# Nanobody side chains against a bacterial putative ATP-dependent zinc protease domain

Target, a putative ATP-dependent zinc protease domain-containing protein: MSWRLLLLLSILLGSSQAQAVPNSPSPCQEKIIIQAVEPVVLLGKPQVKILARIDTGATLSSIDADLAQRLGFKTPIRQTTVRNAHGISHRQVVKIPFLIKGLKREAEFTLAERSQLDYEVLLGRTSLKGFLVDPGSVSQP

Starting nanobody (VHH): QVQLQESGGGLVQPGGSLRLSCAASGSIYSISIMGWYRQPPGKQREWVATISYGGFARYADSVKGRFAISRDNAKNTVYLQMNDLKPEDTAVYYCNAKRLGRDSWGQGTQVTVSS

Predicted structure:
């Protein structure tokens, strides 16, 4: 007596349960890559977006003195000596809070005359901890 | 490479006004400082005005109060509004962009102030 119970075999969709494995545990703490020039928001009064040169060859960051004054970064915390090919100069140092890649940082900046240079702000190594620097082409902000 | 194209030069009477424009193209996203320079007849090129990405403008003393530089970052364009023009403002005006230690220059636009 054969009649009826053919084929529950063809409806078992076991294929949907095979993908429970996460692809990787991650590099969710990968270092953020920054390029040779980065947009930076200086957190002064007013706050201003500027393009900063990333300079791994410099220890300290620097900023144009007139720009720093216009933004209210007026209180020197110390003076430092800068030696270069033109001799020795003494520069005032200010603390500046800023945003880079959405991260808030605070760093020491020497005050310099940069108004006729290609970049008013230069980020040196003390401002770059935790980033990887890619010297390639600058991408659109 | 940055390419710069000036426009807006011409002949104008003393006391008149002109607006120069300079459109940038190419590798433009790293340009922090743009500006205007001029070369009067028989003289060396001299600085006129610069403007930063954040809009901070600086002027040569000879043009303060008469010239205004502005910048539209969305259009990658810098402007020079020249008012109260004088015969000594006669020059070829050059747009400049500074990028990663290099200067880029436009071809220049002639401004002639003459009665």
């Amino acid at each position: 007596m054969s009649w009826r119970l053919l084929l529950l075999l063809s409806i078992l969709l076991g294929s949907s349960q095979a993908q429970a494995v996460p692809n990787s545990p991650s590099p969710c703490q990968e270092k953020i890559i920054i390029q040779a020039v980065e947009p930076v928001v200086l957190l002064g009064k007013p706050q201003v977006k500027i393009l900063a040169r990333i300079d791994t060859g410099a220890t300290l960051s620097s900023i144009d003195a007139d720009l720093a004054q216009r933004l209210g970064f007026k209180t020197p915390i110390r003076q430092t000596t800068v030696r270069n090919a033109h001799g020795i100069s003494h520069r005032q140092v200010v603390k500046i809070p800023f945003l880079i890649k959405g991260l808030k940082r605070e760093a020491e900046f020497t005050l310099a005359e940069r108004s006729q240079l290609d970049y008013e702000v230069l980020l040196g190594r003390t401002s770059l901890k935790g980033f990887l620097v890619d010297p390639g082409s600058v991408s659109q902000p | 490479q940055v390419q710069l194209q000036e426009s807006g030069g011409g002949l104008v009477q003393p006391g008149g006004s002109l607006r120069l424009s300079c459109a940038a193209s190419g590798s433009i996203y790293s340009i922090s400082i743009m500006g205007w320079y001029r070369q009067p007849p028989g003289k060396q090129r001299e600085w006129v005005a610069t403007i930063s990405y954040g809009g901070f403008a600086r002027y040569a003393d000879s043009v303060k109060g008469r010239f205004a530089i502005s910048r539209d970052n969305a259009k990658n364009t810098v402007y020079l509004q020249m008012n109260d023009l004088k015969p000594e403002d006669t020059a070829v005006y050059y747009c400049n962009a500074k990028r990663l230690g290099r200067d880029s220059w436009g071809q220049g636009t002639q401004v002639t102030v003459s009665s």

The target site combines a helical patch (Asp66, Leu67, Arg70, Leu71), strand residues including Val37 and Val48 through Leu51, a loop from Glu113 to Glu120, and the tail from Val138 to Pro141. Numbering runs sequentially along each chain, without an antibody scheme.

All structures and binding effects here are computed, not measured in a laboratory. Each design is made from and compared with the working design, the best one so far, which is initially the starting nanobody.

## CDR1 and CDR2 across the site

Phe56Asn is predicted to be strongly deleterious. The binder's Phe56, in CDR2, rests against target Val48, Leu67 and Arg70, while the Asn variant cannot be placed on the target with confidence. A small polar amide is probably a poor substitute for a ring covering hydrophobic surface.

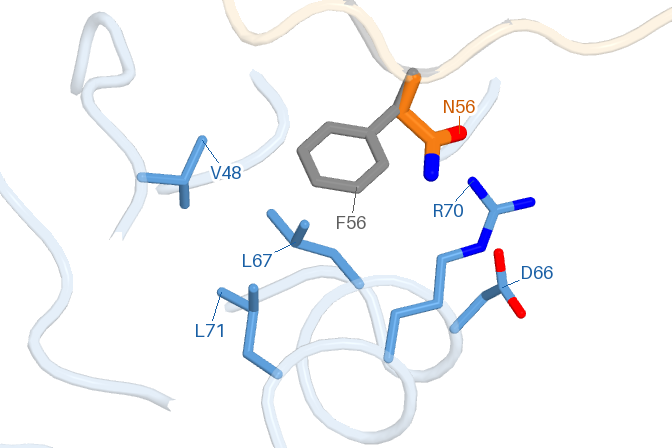
Phe56Asn laid onto the earlier pose near target Val48, Leu67 and Arg70, with the old side chain gray, the new one orange and target residues blue. Each close-up shows one of several predicted models, with close polar atoms joined by dashes; some don't hold up in repeat predictions, and the text doesn't count them.

For Ile33Val, the predicted effect is neutral. In CDR1, Ile33 touches target Asp118 and Glu120. The shorter Val keeps only Asp118, while binder Ser32 picks up target Leu51. The extra methyl group appears to matter little here, and the working design keeps Ile.

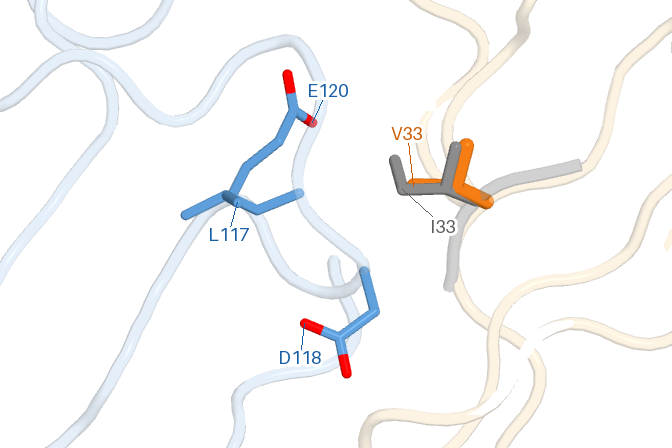
Ile33Val beside target Leu117, Asp118 and Glu120.

Ser30Pro + Tyr53Arg comes out far behind in the prediction. Binder Ser30 contacts target Val37 and Val138 and makes a backbone hydrogen bond to Tyr119, while binder Tyr53 lies along target Lys49, Ile50 and Leu51. The variant has no reliable pose. Proline restricts the backbone and lacks an amide hydrogen, and Arg would bring positive charge near target Lys49, so either could be responsible.

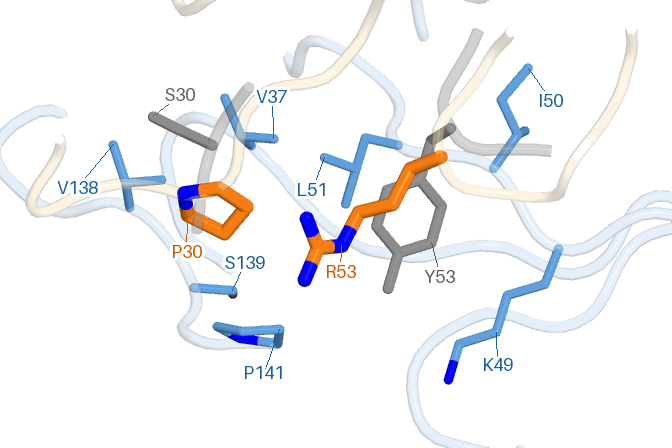
Ser30Pro + Tyr53Arg with target Val37, Lys49, Ile50, Leu51 and Val138.

## The CDR2 flanks and the CDR3 turn

With Ser52Lys + Gly101Pro, computed binding goes down. Binder Ser52 only grazes target Glu120, whereas Lys lies against it and hydrogen bonds to the backbone of target Ser115 and Leu117. In CDR3, Pro loses the backbone hydrogen bond from Gly101 to target Asp118 and merely brushes Gln140. The nanobody also sits differently, so the new Lys bonds are not simple additions to the old interface.

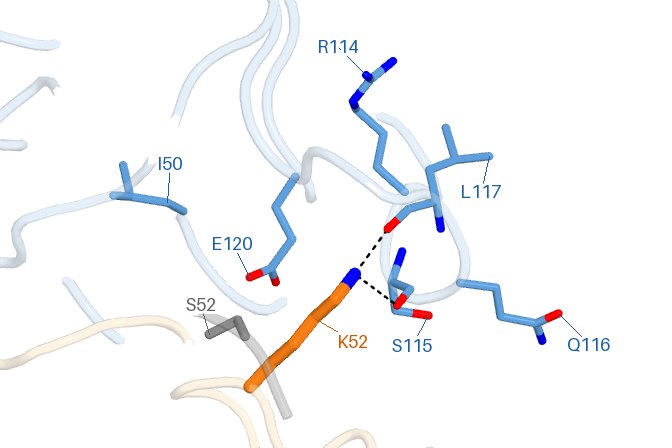
Ser52Lys near target Ser115, Leu117 and Glu120.

Ala57Trp is predicted to be neutral. Binder Ala57 is at the fringe of target Arg70, and the Trp variant reaches it through a backbone hydrogen bond, which needs no indole ring. Changes elsewhere seem to cancel: binder Tyr37 gains a hydrogen bond to target Gln116, for example, while binder Phe56 loses target Val48. Ala stays.

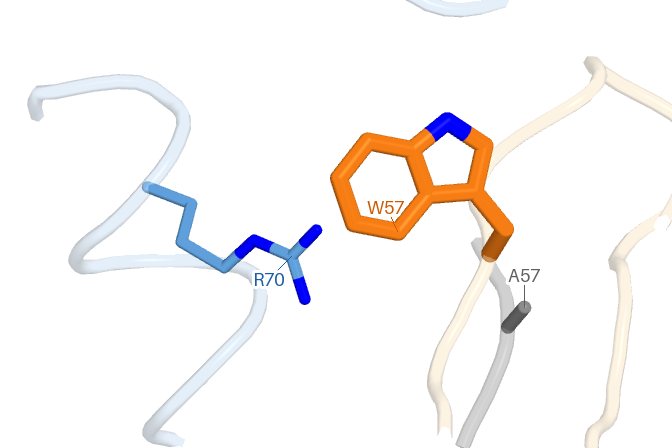
Ala57Trp next to target Arg70.

Ala57Thr + Gly101Glu leaves computed binding about where it was. Binder Thr57 makes the same backbone bond to target Arg70. Binder Glu101 keeps the backbone bond to target Asp118 and adds a salt bridge with target Arg53, though binder Ile33 loses its Asp118 contact. An exposed salt bridge often barely repays the cost of shedding water, which may apply here. Neither replacement is kept.

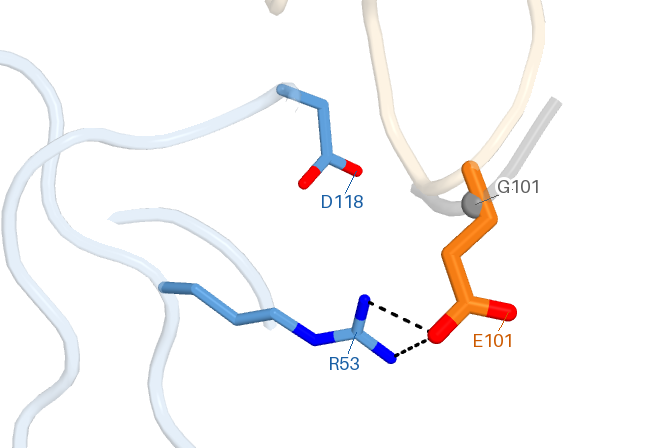
Gly101Glu with target Arg53 and Asp118.

## Around target Asp118 and Tyr119

The predicted effect of Leu100Ala is negative. Binder Leu100, in CDR3, nestles against target Val37 and Tyr119 and bonds to Tyr119 through its backbone. Ala preserves the hydrogen bond but gives up the packing, and binder Ser30 also loses target Val37. Despite small gains elsewhere, the missing hydrophobic contact is the likely cost.

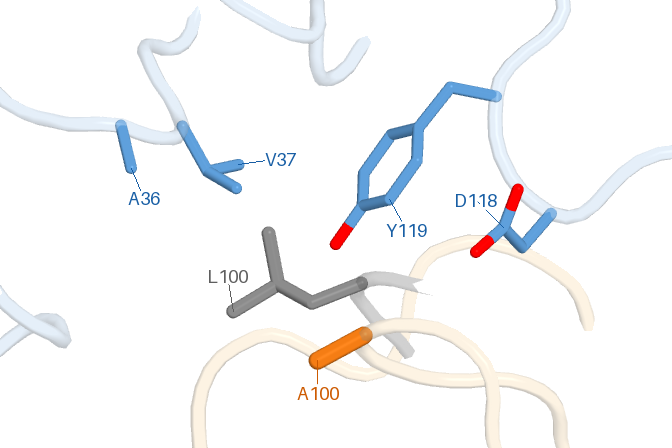
Leu100Ala near target Ala36, Val37, Asp118 and Tyr119.

Ser32Met + Ile33Tyr sends computed binding sharply down. Binder Ser32 sits against target Tyr119, and Ile33 against target Asp118 and Glu120. With both enlarged, no dependable pose emerges. There may be too little room between CDR1 and this target loop, although the pair does not reveal which side chain is at fault.

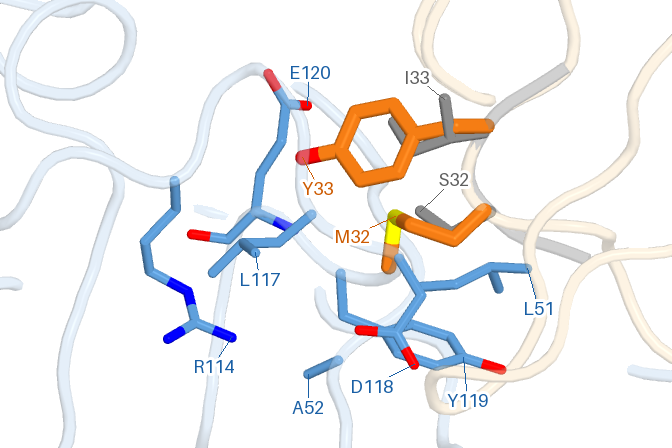
Ser32Met + Ile33Tyr laid onto the earlier pose beside target Leu51, Asp118, Tyr119 and Glu120.

For Leu100Ser + Gly101Leu, the predicted effect is strongly negative. The original binder residues hold target Tyr119 and Asp118 by backbone hydrogen bonds, and the variant's placement is uncertain. Ser presumably forfeits the hydrophobic packing, as Ala did, and Leu at the neighboring position may add crowding.

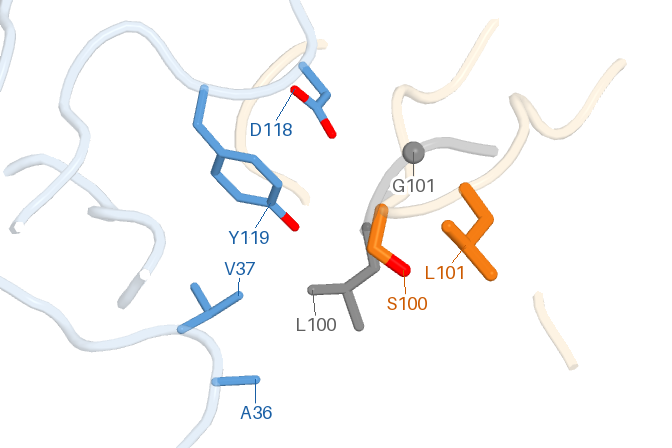
Leu100Ser + Gly101Leu laid onto the earlier pose near target Val37, Asp118 and Tyr119.

Ile31Leu comes out behind in the prediction. Both side chains at this CDR1 position make only glancing contact with target Leu51, so the contacts do not explain the result. An effect of side-chain branching on the loop's own shape is one possibility.

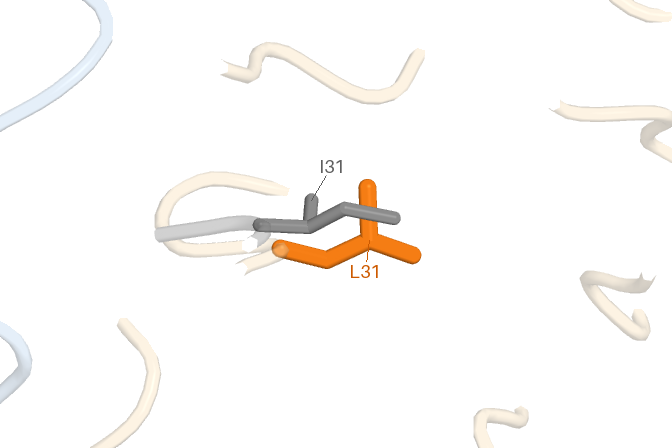
Ile31Leu, with no target residue close enough to be drawn.

Arg99Val + Gly101His is predicted to be highly deleterious. Binder Arg99 only skims target Asp118 and Tyr119, while Gly101 supplies the backbone bond to Asp118. The variant yields no trustworthy pose. Losing a positive charge near Asp118 or disturbing the CDR3 turn could each contribute. Since Glu101 was tolerated in an earlier pair, glycine is not strictly required.

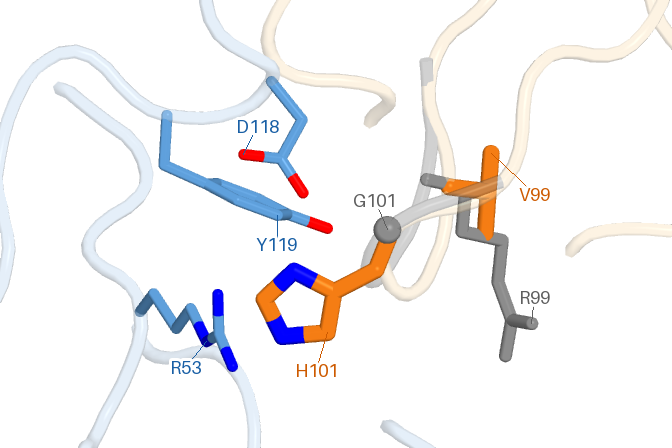
Arg99Val + Gly101His laid onto the earlier pose near target Arg53, Asp118 and Tyr119.

## The target's Val37 patch and nearby contacts

Tyr29Ser + Ser30Gly is predicted to be beneficial. Binder Tyr29 leans on target Gln140, whereas Ser just grazes Gln140 and Val138. Gly30 gives up the contacts with target Val37 and Val138 but retains the backbone bond to Tyr119. Elsewhere, binder Ala57 gains a backbone bond to target Arg70 and binder Ile33 loses target Asp118. A slimmer CDR1 may settle more easily, though neither replacement can be credited alone. This becomes the working design.

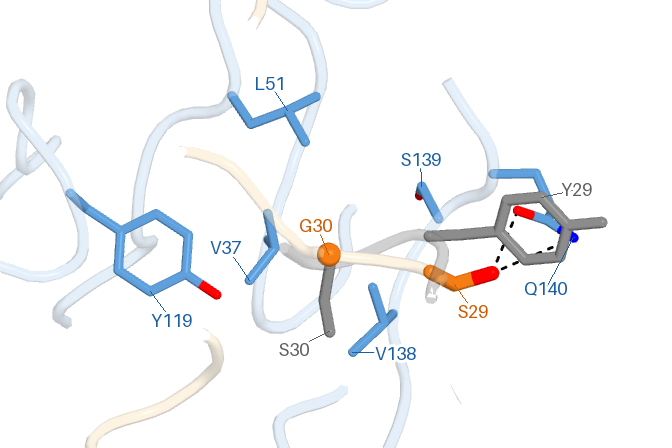
Tyr29Ser + Ser30Gly with target Val37, Tyr119, Val138 and Gln140.

With Gly30Leu + Gly55Leu, computed binding falls steeply. Binder Leu30 keeps the Tyr119 backbone bond and restores contact with target Val37 and Val138. However, binder Leu100 loses target Val37 and Arg53, the latter a contact it has in the working design. Position 55, in CDR2, has no persistent target contact as either Gly or Leu. One reading is that the leucines at 30 and 100 compete for the same patch.

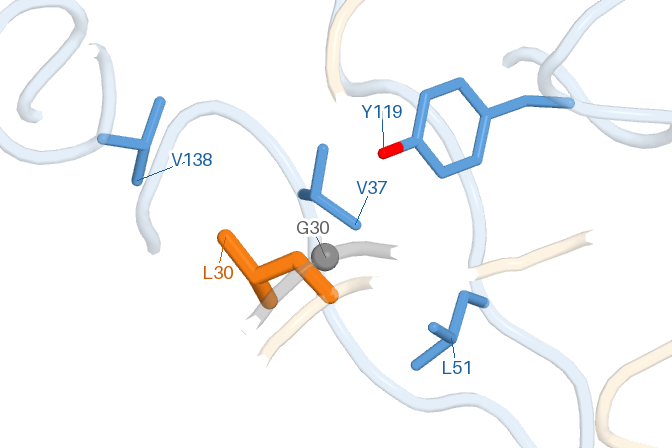
Gly30Leu near target Val37, Leu51, Tyr119 and Val138.

The predicted effect of Arg58Lys + Leu100Gln is negative. Binder Arg58, in CDR2, forms salt bridges with target Asp64, Asp66 and Glu120, despite the nearby positive charge of Arg70. Lys keeps only the Asp64 bridge. Binder Gln100 still touches target Val37, trades Arg53 for packing on Tyr119 and Val138, and adds a backbone bond to Asp118. Arginine's broad guanidinium group may serve the acidic cluster better, and Gln puts a polar group on hydrophobic surface, so both are plausible costs.

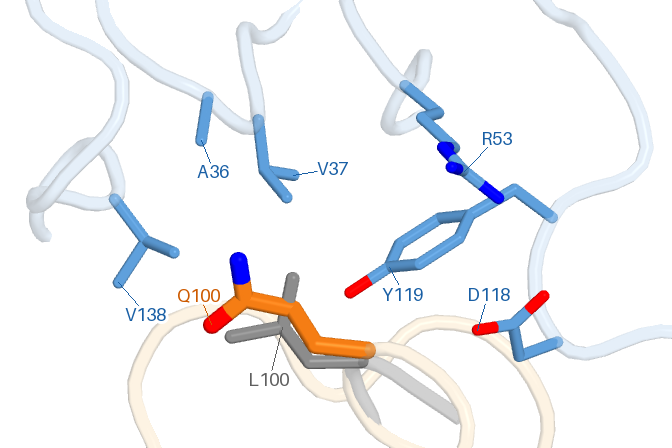
Leu100Gln among target Val37, Arg53, Asp118, Tyr119 and Val138.

## Facing the target's loop and strand

Ser32Gly + Gly55Leu comes out ahead in the prediction. Binder Ser32 presses on target Leu51 and Tyr119, while Gly only brushes Asp118 and Tyr119. Its neighbor Ile33 now forms a backbone-to-backbone hydrogen bond with target Asp118, and binder Tyr53 gains target Ile50, although the Ala57 bond and the Leu100 contact with target Arg53 disappear. Removing the side chain may let the main chains approach each other.

Both replacements enter the working design. Binder Leu55 again has no lasting target contact, and its own contribution is unknown. Its presence here points to Leu30 as the likelier problem in the earlier pair.

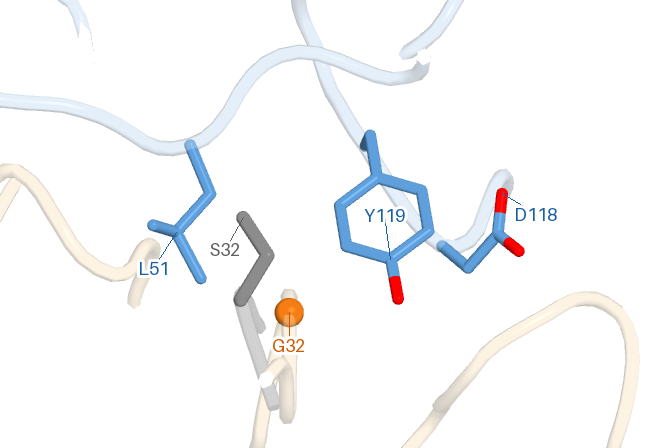
Ser32Gly beside target Leu51, Asp118 and Tyr119.

With Ser52Gly, computed binding goes up. In the working design, binder Ser52 hydrogen bonds to target Glu120. Gly gives up that bond, and binder Arg58 loses its Glu120 salt bridge too. In exchange, binder Ile33 gains target Ser115 and Tyr119, and framework Tyr37 hydrogen bonds to target Gln116. A closer fit along the loop seems to outweigh the lost polar contacts, and Gly52 is carried forward.

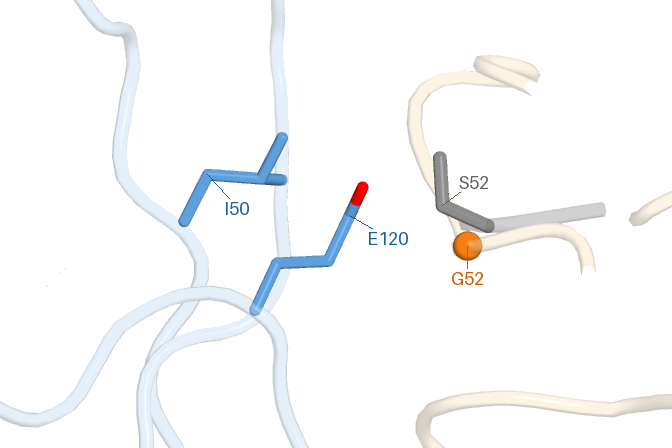
Ser52Gly near target Ile50 and Glu120.

Gly54Val + Leu100Phe is predicted to be strongly deleterious. Binder Gly54 lies lightly against the target strand. Val makes firmer contact with target Val48 and Ile50, but binder Tyr53 loses target Lys49, Ile50 and Leu51. Binder Phe100 retains target Ala36, Val37 and the Tyr119 bond, while dropping the Arg53 contact that Leu100 has regained by this stage. Val may wedge CDR2 away from the strand, though Phe could share the blame. Neither is kept.

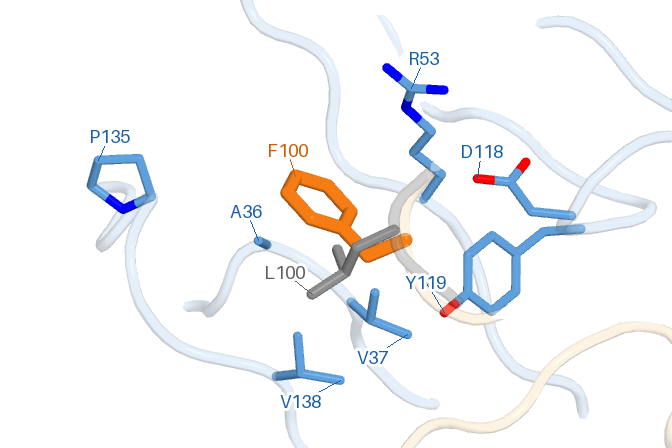
Leu100Phe near target Ala36, Val37, Arg53 and Tyr119.

## The whole interface

The best design overall is Tyr29Ser + Ser30Gly + Ser32Gly + Ser52Gly + Gly55Leu. It comes out far ahead of the starting nanobody in the prediction, with a confidently modelled interface.

Final sequence: QVQLQESGGGLVQPGGSLRLSCAASGSISGIGIMGWYRQPPGKQREWVATIGYGLFARYADSVKGRFAISRDNAKNTVYLQMNDLKPEDTAVYYCNAKRLGRDSWGQGTQVTVSS

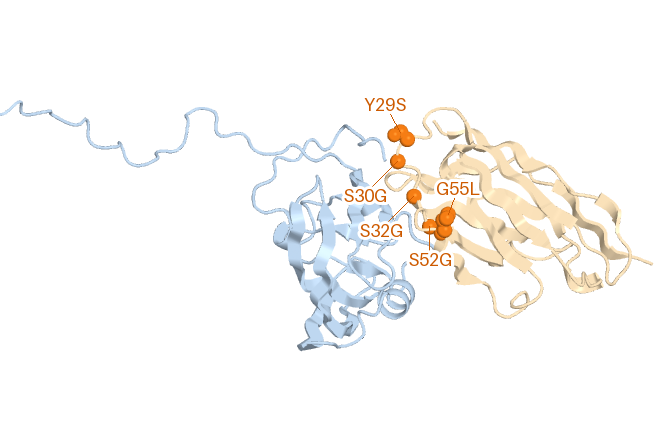
The final complex, with the target pale blue, the binder pale orange and side chains that differ from the start shown as orange spheres.

The predictions favor a binder that lies close along the target's Ser115 to Glu120 loop. Binder Gly30 and Leu100 make backbone hydrogen bonds to target Tyr119, and Ile33 and Gly101 do so to Asp118, while framework Tyr37 and Trp47 meet target Gln116. Small residues appear to permit this approach: Gly at binder positions 30, 32 and 52, with Ser at 29. Only Gly52 was assessed on its own.

Around that loop, the modelled interface favors an aromatic Phe56 on the target's Val48, Leu67, Arg70 and Leu71 patch, and a medium-sized hydrophobic Leu100 against Ala36 and Val37. With evidence only from paired replacements, it also favors keeping Tyr53 along the target strand, Gly54 beside it, and Arg58 facing target Asp64 and Glu113. Binder position 57 tolerates varied side chains, and position 31 prefers Ile to Leu.

The predictions argue against a small polar residue at binder position 56, a shortened side chain at 100, and added bulk at 30, 32 or 54. New contacts are best judged by what they displace, because a larger side chain here can touch more of the target while its neighbors lose their hold.